# Nanobody design against 3-oxoacyl-[acyl-carrier-protein] reductase

The target is 3-oxoacyl-[acyl-carrier-protein] reductase from *Moniliophthora roreri*.

Target sequence: MSESGIALVTGAGQGIGRAIAIQLARDGFDVALNDIPLNSDKLNAVCEEVKSIGRKSAMFLGDVSAEEDVKAMVEGVVKEWGELNVMVANAGIAKYAPITESTPPTLPLFYLPRR

Starting nanobody, numbered sequentially: QVQLQESGGGLVQAGGSLRLSCAASGYISGIYLMGWYRQAPGKEREFVAAILSSGKTYYADSVKGRFTISRDNAKNTVYLQMNSLKPEDTAVYYCAAFYFGPDDASYWGQGTQVTVSS

Predicted complex (target, then binder):
């Protein structure tokens, strides 16, 4: 069980996305990590780094440029992890609010400055 | 929980073709992505191709235009058609299946050897 909740970071295999994912893990989030399949080995390295901090992590491969792919990814995280509390759309601007009657309340789409 | 069985590898001359198969059995309903990776001796494993449950495909630049990934949902099998093979394609090819989840998110086959002679 995470201390702070469940976070999803897109474009997390390198750069700013990786840095955000690592910081969220240090803040007590379990972190779902997204990148395209071409970057799966880089993403796996970030996944292992989050785990070494003592948080849960898993890879969620897919292109976030299509709304249906983003929706499927968020639904999968909520299904398997039970909730999603923070989404960071590092790979681009994404508006996202996965809601069902049996899921937690709608997540904030962005924190300022995009957390 | 899921088992992946690769087949179709072997020895082929440069310019030739092979088709790899990966049959999935066990708990398959949660798979959102199947793909192929390869590892040549002394090299790190690298991504080759993937197909999402949506049907969207991805390829490494080194194989675009030569390799085609496809899926037969009725057989729960993913194929990799490899054309215009080059000696640098020589590697063990691994099938992988990815699930949503915090633990055990990926499963891997035992691998099948592809050797391309010049």
């Amino acid at each position: 069980m995470s201390e702070s909740g469940i976070a999803l970071v897109t474009g997390a295999g390198q750069g700013i996305g990786r840095a955000i994912a690592i910081q969220l893990a240090r803040d007590g989030f379990d972190v779902a990590l997204n990148d395209i399949p071409l970057n799966s080995d880089k993403l796996n390295a970030v996944c292992e780094e989050v785990k070494s901090i003592g948080r849960k992590s898993a890879m969620f491969l897919g292109d976030v440029s299509a709304e249906e792919d983003v929706k499927a990814m968020v639904e999968g995280v909520v299904k398997e992890w039970g909730e999603l509390n923070v989404m960071v759309a590092n790979a681009g601007i994404a508006k996202y609010a996965p809601i069902t009657e049996s899921t937690p309340p709608t997540l904030p789409l962005f924190y300022l400055p995009r957390r | 929980q899921v088992q992946l069985q690769e087949s179709g590898g072997g020895l082929v001359q440069a310019g030739g073709s092979l088709r790899l198969s990966c049959a999935a059995s066990g708990y398959i309903s949660g798979i959102y992505l199947m793909g192929w990776y390869r590892q040549a001796p002394g090299k790190e494993r690298e991504f080759v191709a993937a197909i999402l449950s949506s049907g969207k495909t991805y390829y490494a630049d080194s194989v675009k235009g030569r390799f085609t990934i496809s899926r037969d949902n009725a057989k729960n099998t993913v194929y990799l058609q490899m054309n215009s093979l080059k000696p640098e394609d020589t590697a063990v090819y691994y099938c992988a299946a990815f699930y949503f989840g915090p633990d055990d998110a990926s499963y891997w086959g035992q691998g099948t050897q592809v050797t391309v002679s010049s």

All structures and effects here are computed predictions, unconfirmed by experiment.

## The CDRs along the target's A58–D63 stretch

Step 1 is Y32F+S54T. In CDR1, Y32 hydrogen-bonds to the backbone of target M59 and L61 and rests against F60 and L61, while S54 in CDR2 grazes target D69. Our model suggests that the pair greatly hinders recognition of the target, so the starting sequence remains the working design. The variant has no reliable placement. Loss of the tyrosine hydroxyl is a plausible cause, though this step cannot separate the mutations.

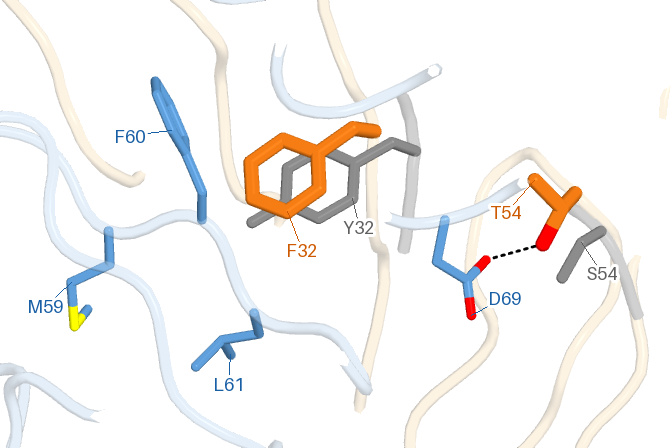
Y32F+S54T beside target M59, F60, L61 and D69, with old side chains gray, new ones orange and target residues blue. Here and below, any dashes link polar atoms that lie close in one sampled model; the description keeps to bonds found in a majority of the models.

Step 2, Y58L, replaces a CDR2 tyrosine that lies against target P37 and D63 and hydrogen-bonds to the D63 backbone. Predicted binding is tentatively reduced, and Y58 stays. The new contacts are uncertain, but leucine has neither a flat ring to lay on proline nor a hydroxyl, which may explain the loss.

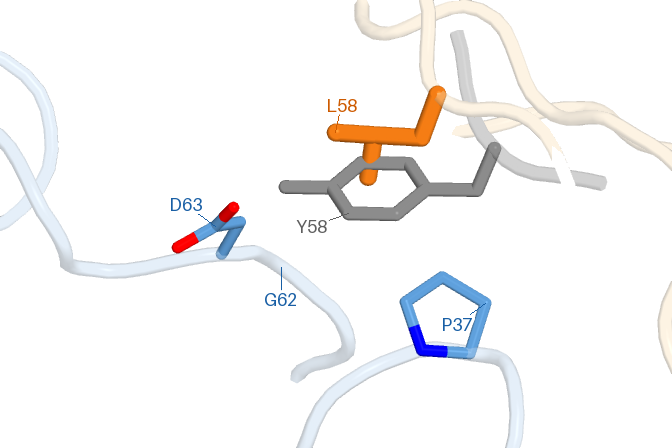
Y58L with target P37, G62 and D63.

Step 3 is L33V+A105G. L33 in CDR1 leans on target L61, and A105 in CDR3 brushes target A58. The binder's modelled hold loosens sharply, and the pair is dropped. No dependable pose emerges. Both side chains shrink, so either could leave a gap.

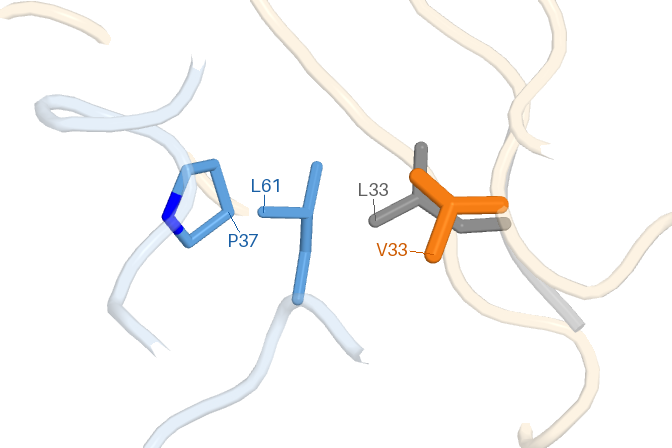
L33V with target P37 and L61.

Step 4 makes Y32F alone, at the tyrosine bonded to the backbone of target M59 and L61. Our model suggests that this strongly hinders recognition, so Y32 stays. The binder cannot be placed with confidence. Since only the hydroxyl is removed, its hydrogen bonds probably anchor the interface, and their loss would suffice to explain step 1.

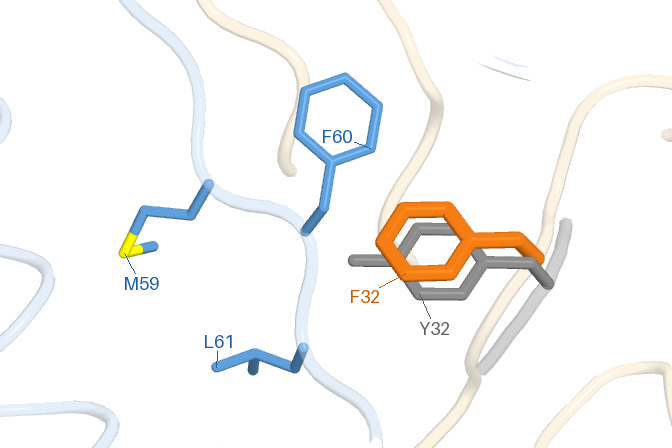
Y32F with target M59, F60 and L61.

Step 5, Y32W+L33M, changes both CDR1 residues that meet target L61. Predicted binding is tentatively reduced, and neither mutation is kept. The geometry is unresolved. Tryptophan may be unable to put its donor where the hydroxyl sits, though methionine could also contribute.

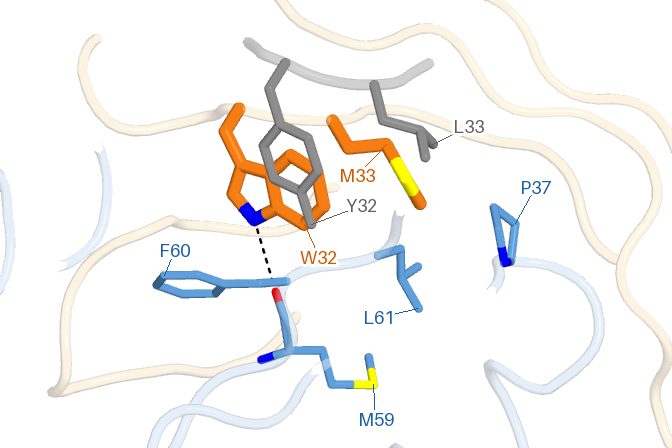
Y32W+L33M with target P37, M59, F60 and L61.

Step 6, F98W, enlarges a CDR3 ring that sits on target M59 and L61. The computed hold loosens, and F98 is retained. There is no trustworthy pose, but the indole may be too bulky for this hydrophobic patch.

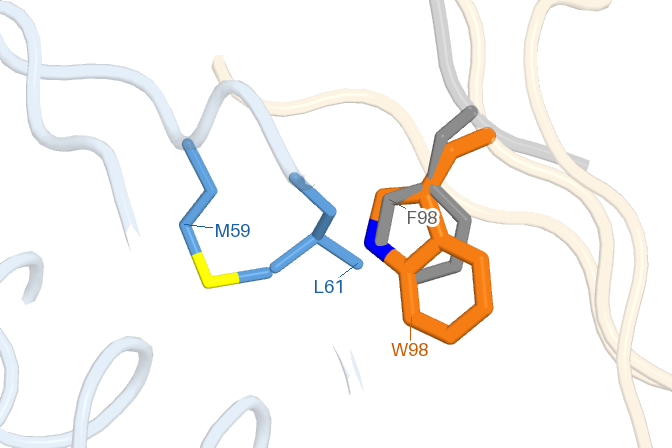
F98W with target M59 and L61.

Step 7 is Y32D+G101S. Y32 engages target M59 to L61, and G101 in CDR3 skims target A58, F60, E80 and W81. Our model suggests that the pair hinders recognition, and it is set aside. No contacts can be assigned. Aspartate is a likely culprit, being short, charged and normally unable to donate a side-chain hydrogen bond.

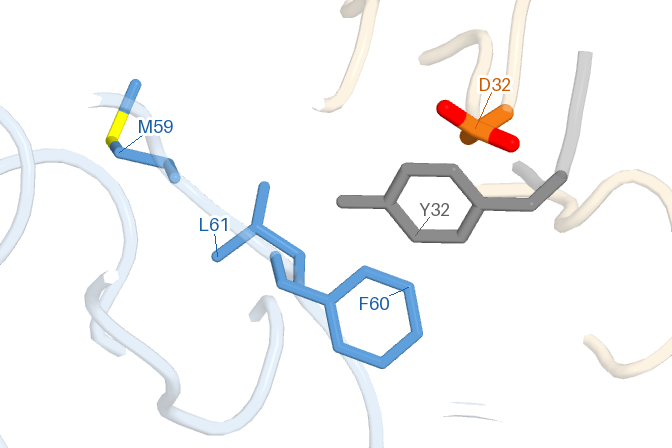
Y32D with target M59, F60 and L61.

Step 8, L33I, reshapes the leucine lying against target L61. Predicted binding is greatly reduced, so L33 stays. The pose is again uncertain. Isoleucine is as large as leucine but branches next to the backbone, like valine in step 3, which suggests that this shape fits poorly here.

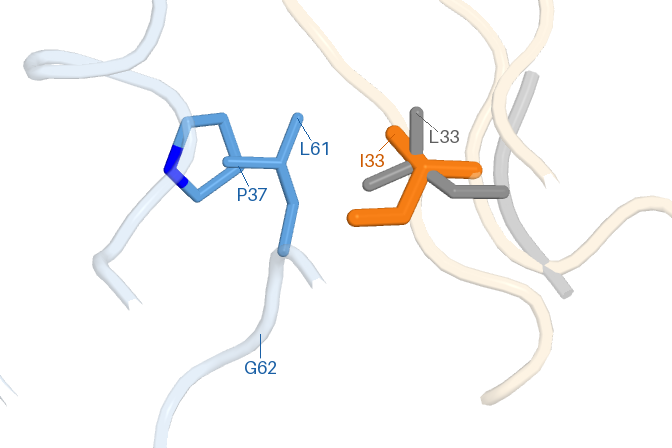
L33I with target P37, L61 and G62.

Step 9, Y59I, alters a CDR2 residue with no consistent target contact. The modelled hold is essentially unchanged, and the working design keeps Y59. The isoleucine just reaches target L38, and binder Y58 now also meets L38. Position 59 seems too peripheral for this swap to matter.

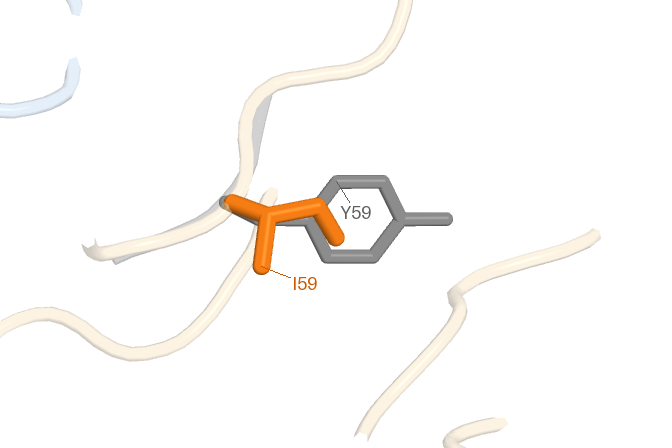
Y59I, with no target residue near enough to be drawn.

## CDR contacts with the target's strand and E68–W81 helix

Step 10 makes G101S alone, where glycine lightly touches target A58, F60, E80 and W81. Our model suggests that it enhances recognition, and it enters the working design. Serine only grazes target A58, E80 and W81, so its contacts do not explain the gain; it may steady the loop. The result also points to Y32D as the liability in step 7.

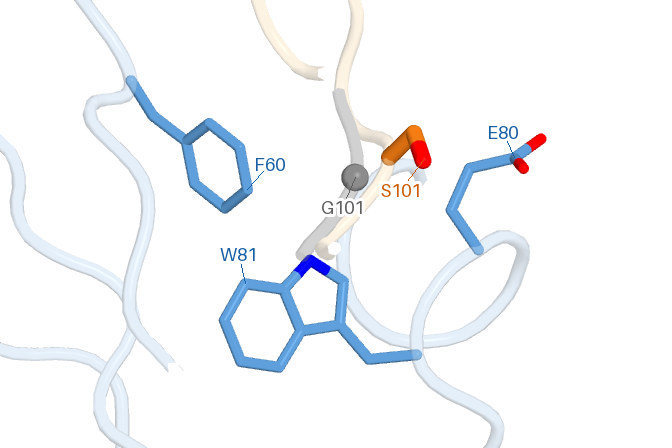
G101S with target F60, E80 and W81.

Step 11, F98V, removes the ring covering target M59 and L61. Predicted binding falls steeply, and F98 stays. No reliable complex is obtained. Valine is probably too short to span the patch, and with tryptophan also losing, phenylalanine looks well sized.

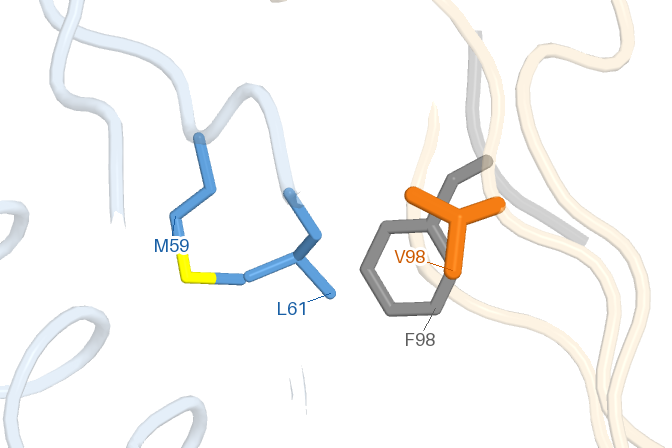
F98V with target M59 and L61.

Step 12 makes Y32F with S101 in place, where Y32 still bonds to the backbone of target M59 and L61. The computed hold loosens drastically, and the mutation is discarded. The placement is uncertain, and S101 apparently cannot compensate for the missing hydroxyl.

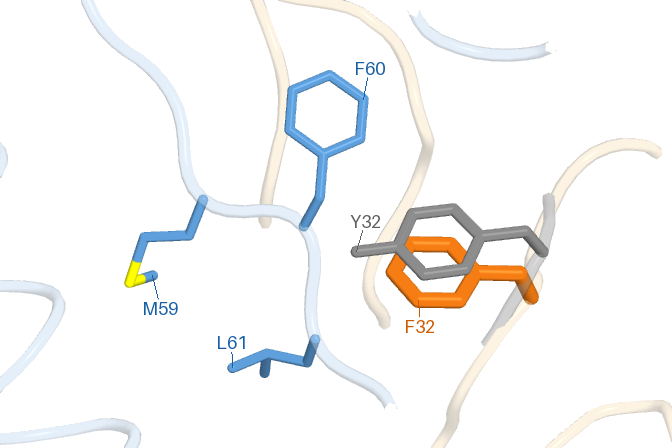
Y32F with target M59, F60 and L61.

Step 13 is S54R+F100Y. S54 now has no steady partner. F100 in CDR3 nestles against target F60, M73, G76 and E80, and its backbone hydrogen-bonds to target W81. Our model suggests that the pair enhances recognition, and both mutations join the working design. R54 forms a salt bridge with target D69, Y100 preserves the phenylalanine's contacts, and binder L33 loses its packing against target L61. The new charge pair is an appealing explanation, but neither mutation is tested alone.

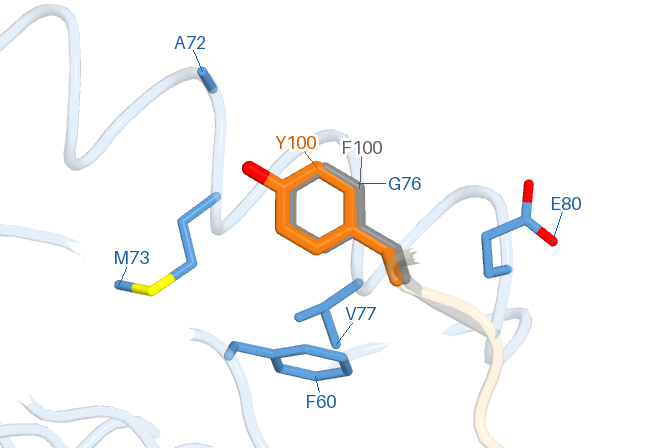
F100Y with target F60, A72, M73, G76, V77 and E80.

## CDR2 and the acidic patch at target D63 and D69

Step 14 is Y58R+Y59N. Y58 contacts target P37 and D63, including the D63 backbone, while Y59 brushes target L38. Predicted binding is tentatively reduced, and both tyrosines stay. R58 forms a salt bridge with D63 but gives up P37 and the backbone hydrogen bond, and binder K56 loses its own bridge to D63. N59 has no steady contact, while binder L33 and A50 regain target L61 and P37, respectively. The arginine may simply take over a neighbor's partner at the cost of the tyrosine's interactions.

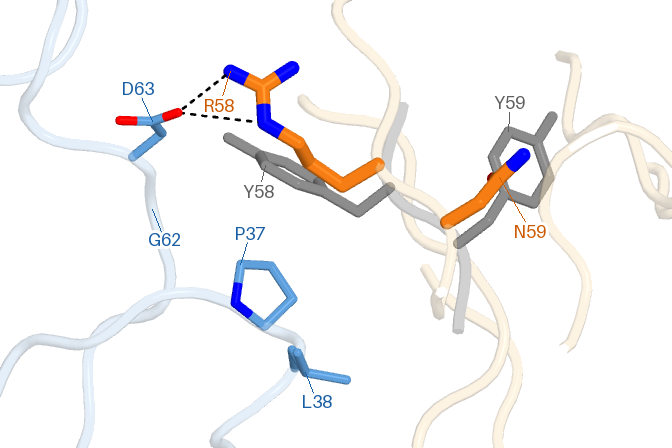
Y58R+Y59N with target P37, L38, G62 and D63.

Step 15 is K56N+Y100W. Binder K56 bridges to target D63 and D69, and Y100 lies against target F60 and the helix. The modelled hold loosens, and neither mutation is kept. N56 offers only a hydrogen bond to D69, while W100 adds target A72 but loses the backbone bond to W81. Binder L33 and A50 again pick up target L61 and P37. The lost charge, the lost backbone bond or both may outweigh the extra packing.

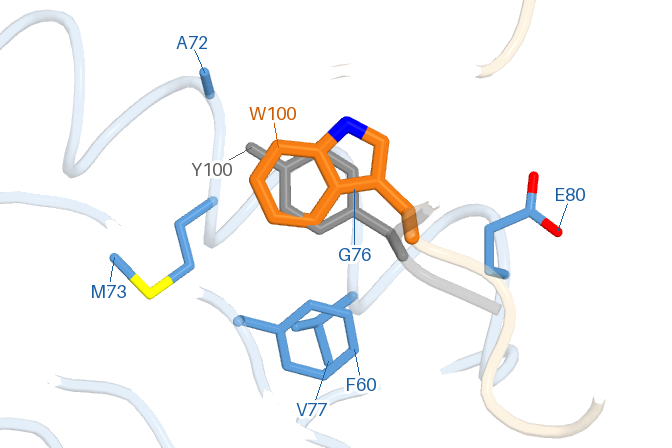
Y100W with target F60, A72, M73, G76, V77 and E80.

Step 16 is L52M+K56R, both in CDR2. L52 grazes target L61, and binder K56 pairs with target D63 and D69. Our model suggests that the combination enhances recognition, and it is carried forward. M52 lightly touches L61 and D69, and R56 bridges only to D69. Binder L33 returns to target L61, and Y100 gains target A72. The binder may seat better overall while keeping its positive charge, though the credit cannot be divided.

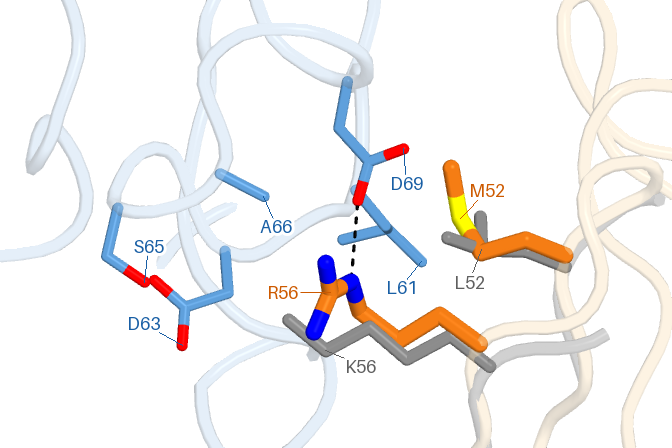
L52M+K56R with target L61, D63, S65, A66 and D69.

## CDR3 beside target A58, M59 and W81

Step 17, A105N, replaces an alanine that only skims target A58 and M59. Predicted binding is tentatively improved, and N105 joins the working design. It packs against both residues and hydrogen-bonds to the M59 backbone, while binder F98 regains contact with M59. The amide probably supplies the reach and polarity needed to engage the strand's exposed backbone.

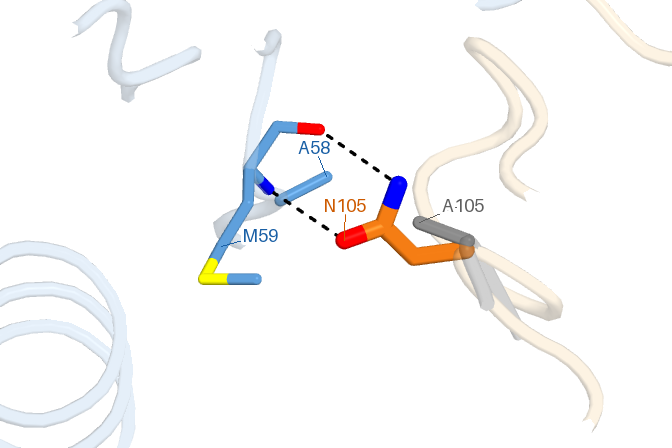
A105N with target A58 and M59.

Step 18, P102L, changes a CDR3 proline resting on target E80 and W81. The computed hold loosens, and P102 stays. Leucine keeps W81 but trades E80 for target D30, K56 and S57, and binder Y100 loses its backbone bond to W81. Proline's rigidity likely holds the loop in shape for that bond.

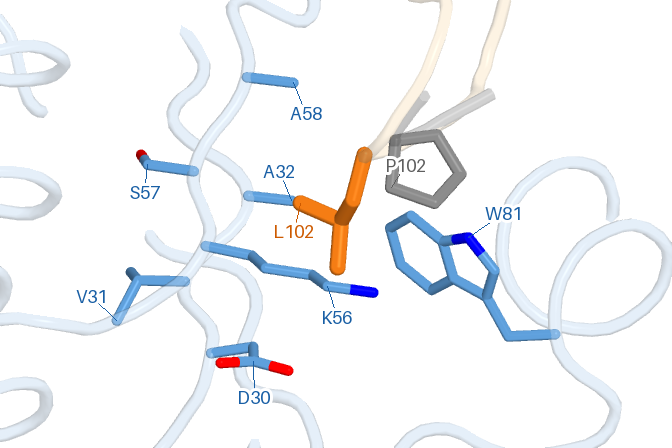
P102L with target D30, K56, S57, A58 and W81.

## The whole interface

The best design carries L52M+S54R+K56R+F100Y+G101S+A105N. It is predicted to bind far better than the start, with a confidently modelled interface.

Final sequence: QVQLQESGGGLVQAGGSLRLSCAASGYISGIYLMGWYRQAPGKEREFVAAIMSRGRTYYADSVKGRFTISRDNAKNTVYLQMNSLKPEDTAVYYCAAFYYSPDDNSYWGQGTQVTVSS

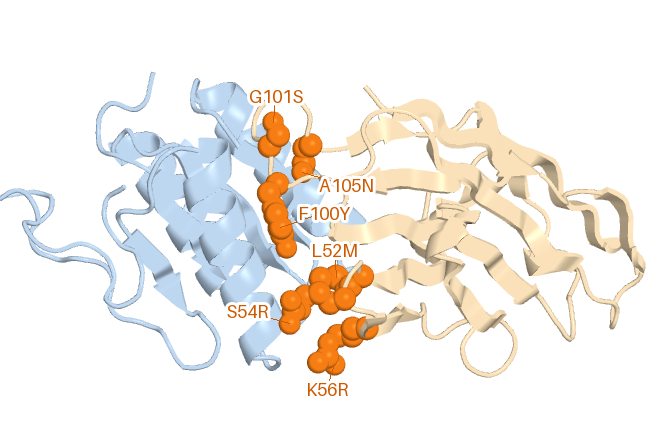
The final complex, with the target pale blue, the binder pale orange and side chains that differ from the start as orange spheres.

The predictions favor a binder that grips the target's A58–D63 stretch through both backbone hydrogen bonds and packing. That means tyrosine at binder positions 32 and 58, asparagine at 105, leucine at 33 and phenylalanine at 98. Framework Y37 and F47, never varied, cover target S40, P37 and L38.

Along the helix, the favored design has arginines at 54 and 56 facing target D69, alongside methionine at 52. It places tyrosine at 100 against target F60, A72, M73 and G76, followed by serine at 101 and proline at 102. Binder D103 adds a salt bridge to target K56.

The predictions argue most strongly against removing the Y32 hydroxyl, branching near the backbone at 33 and shrinking F98. They also disfavor tryptophan at 98, replacing Y58 or P102, and the K56N+Y100W pair. Extra contacts do not appear to pay when they cost an existing backbone hydrogen bond.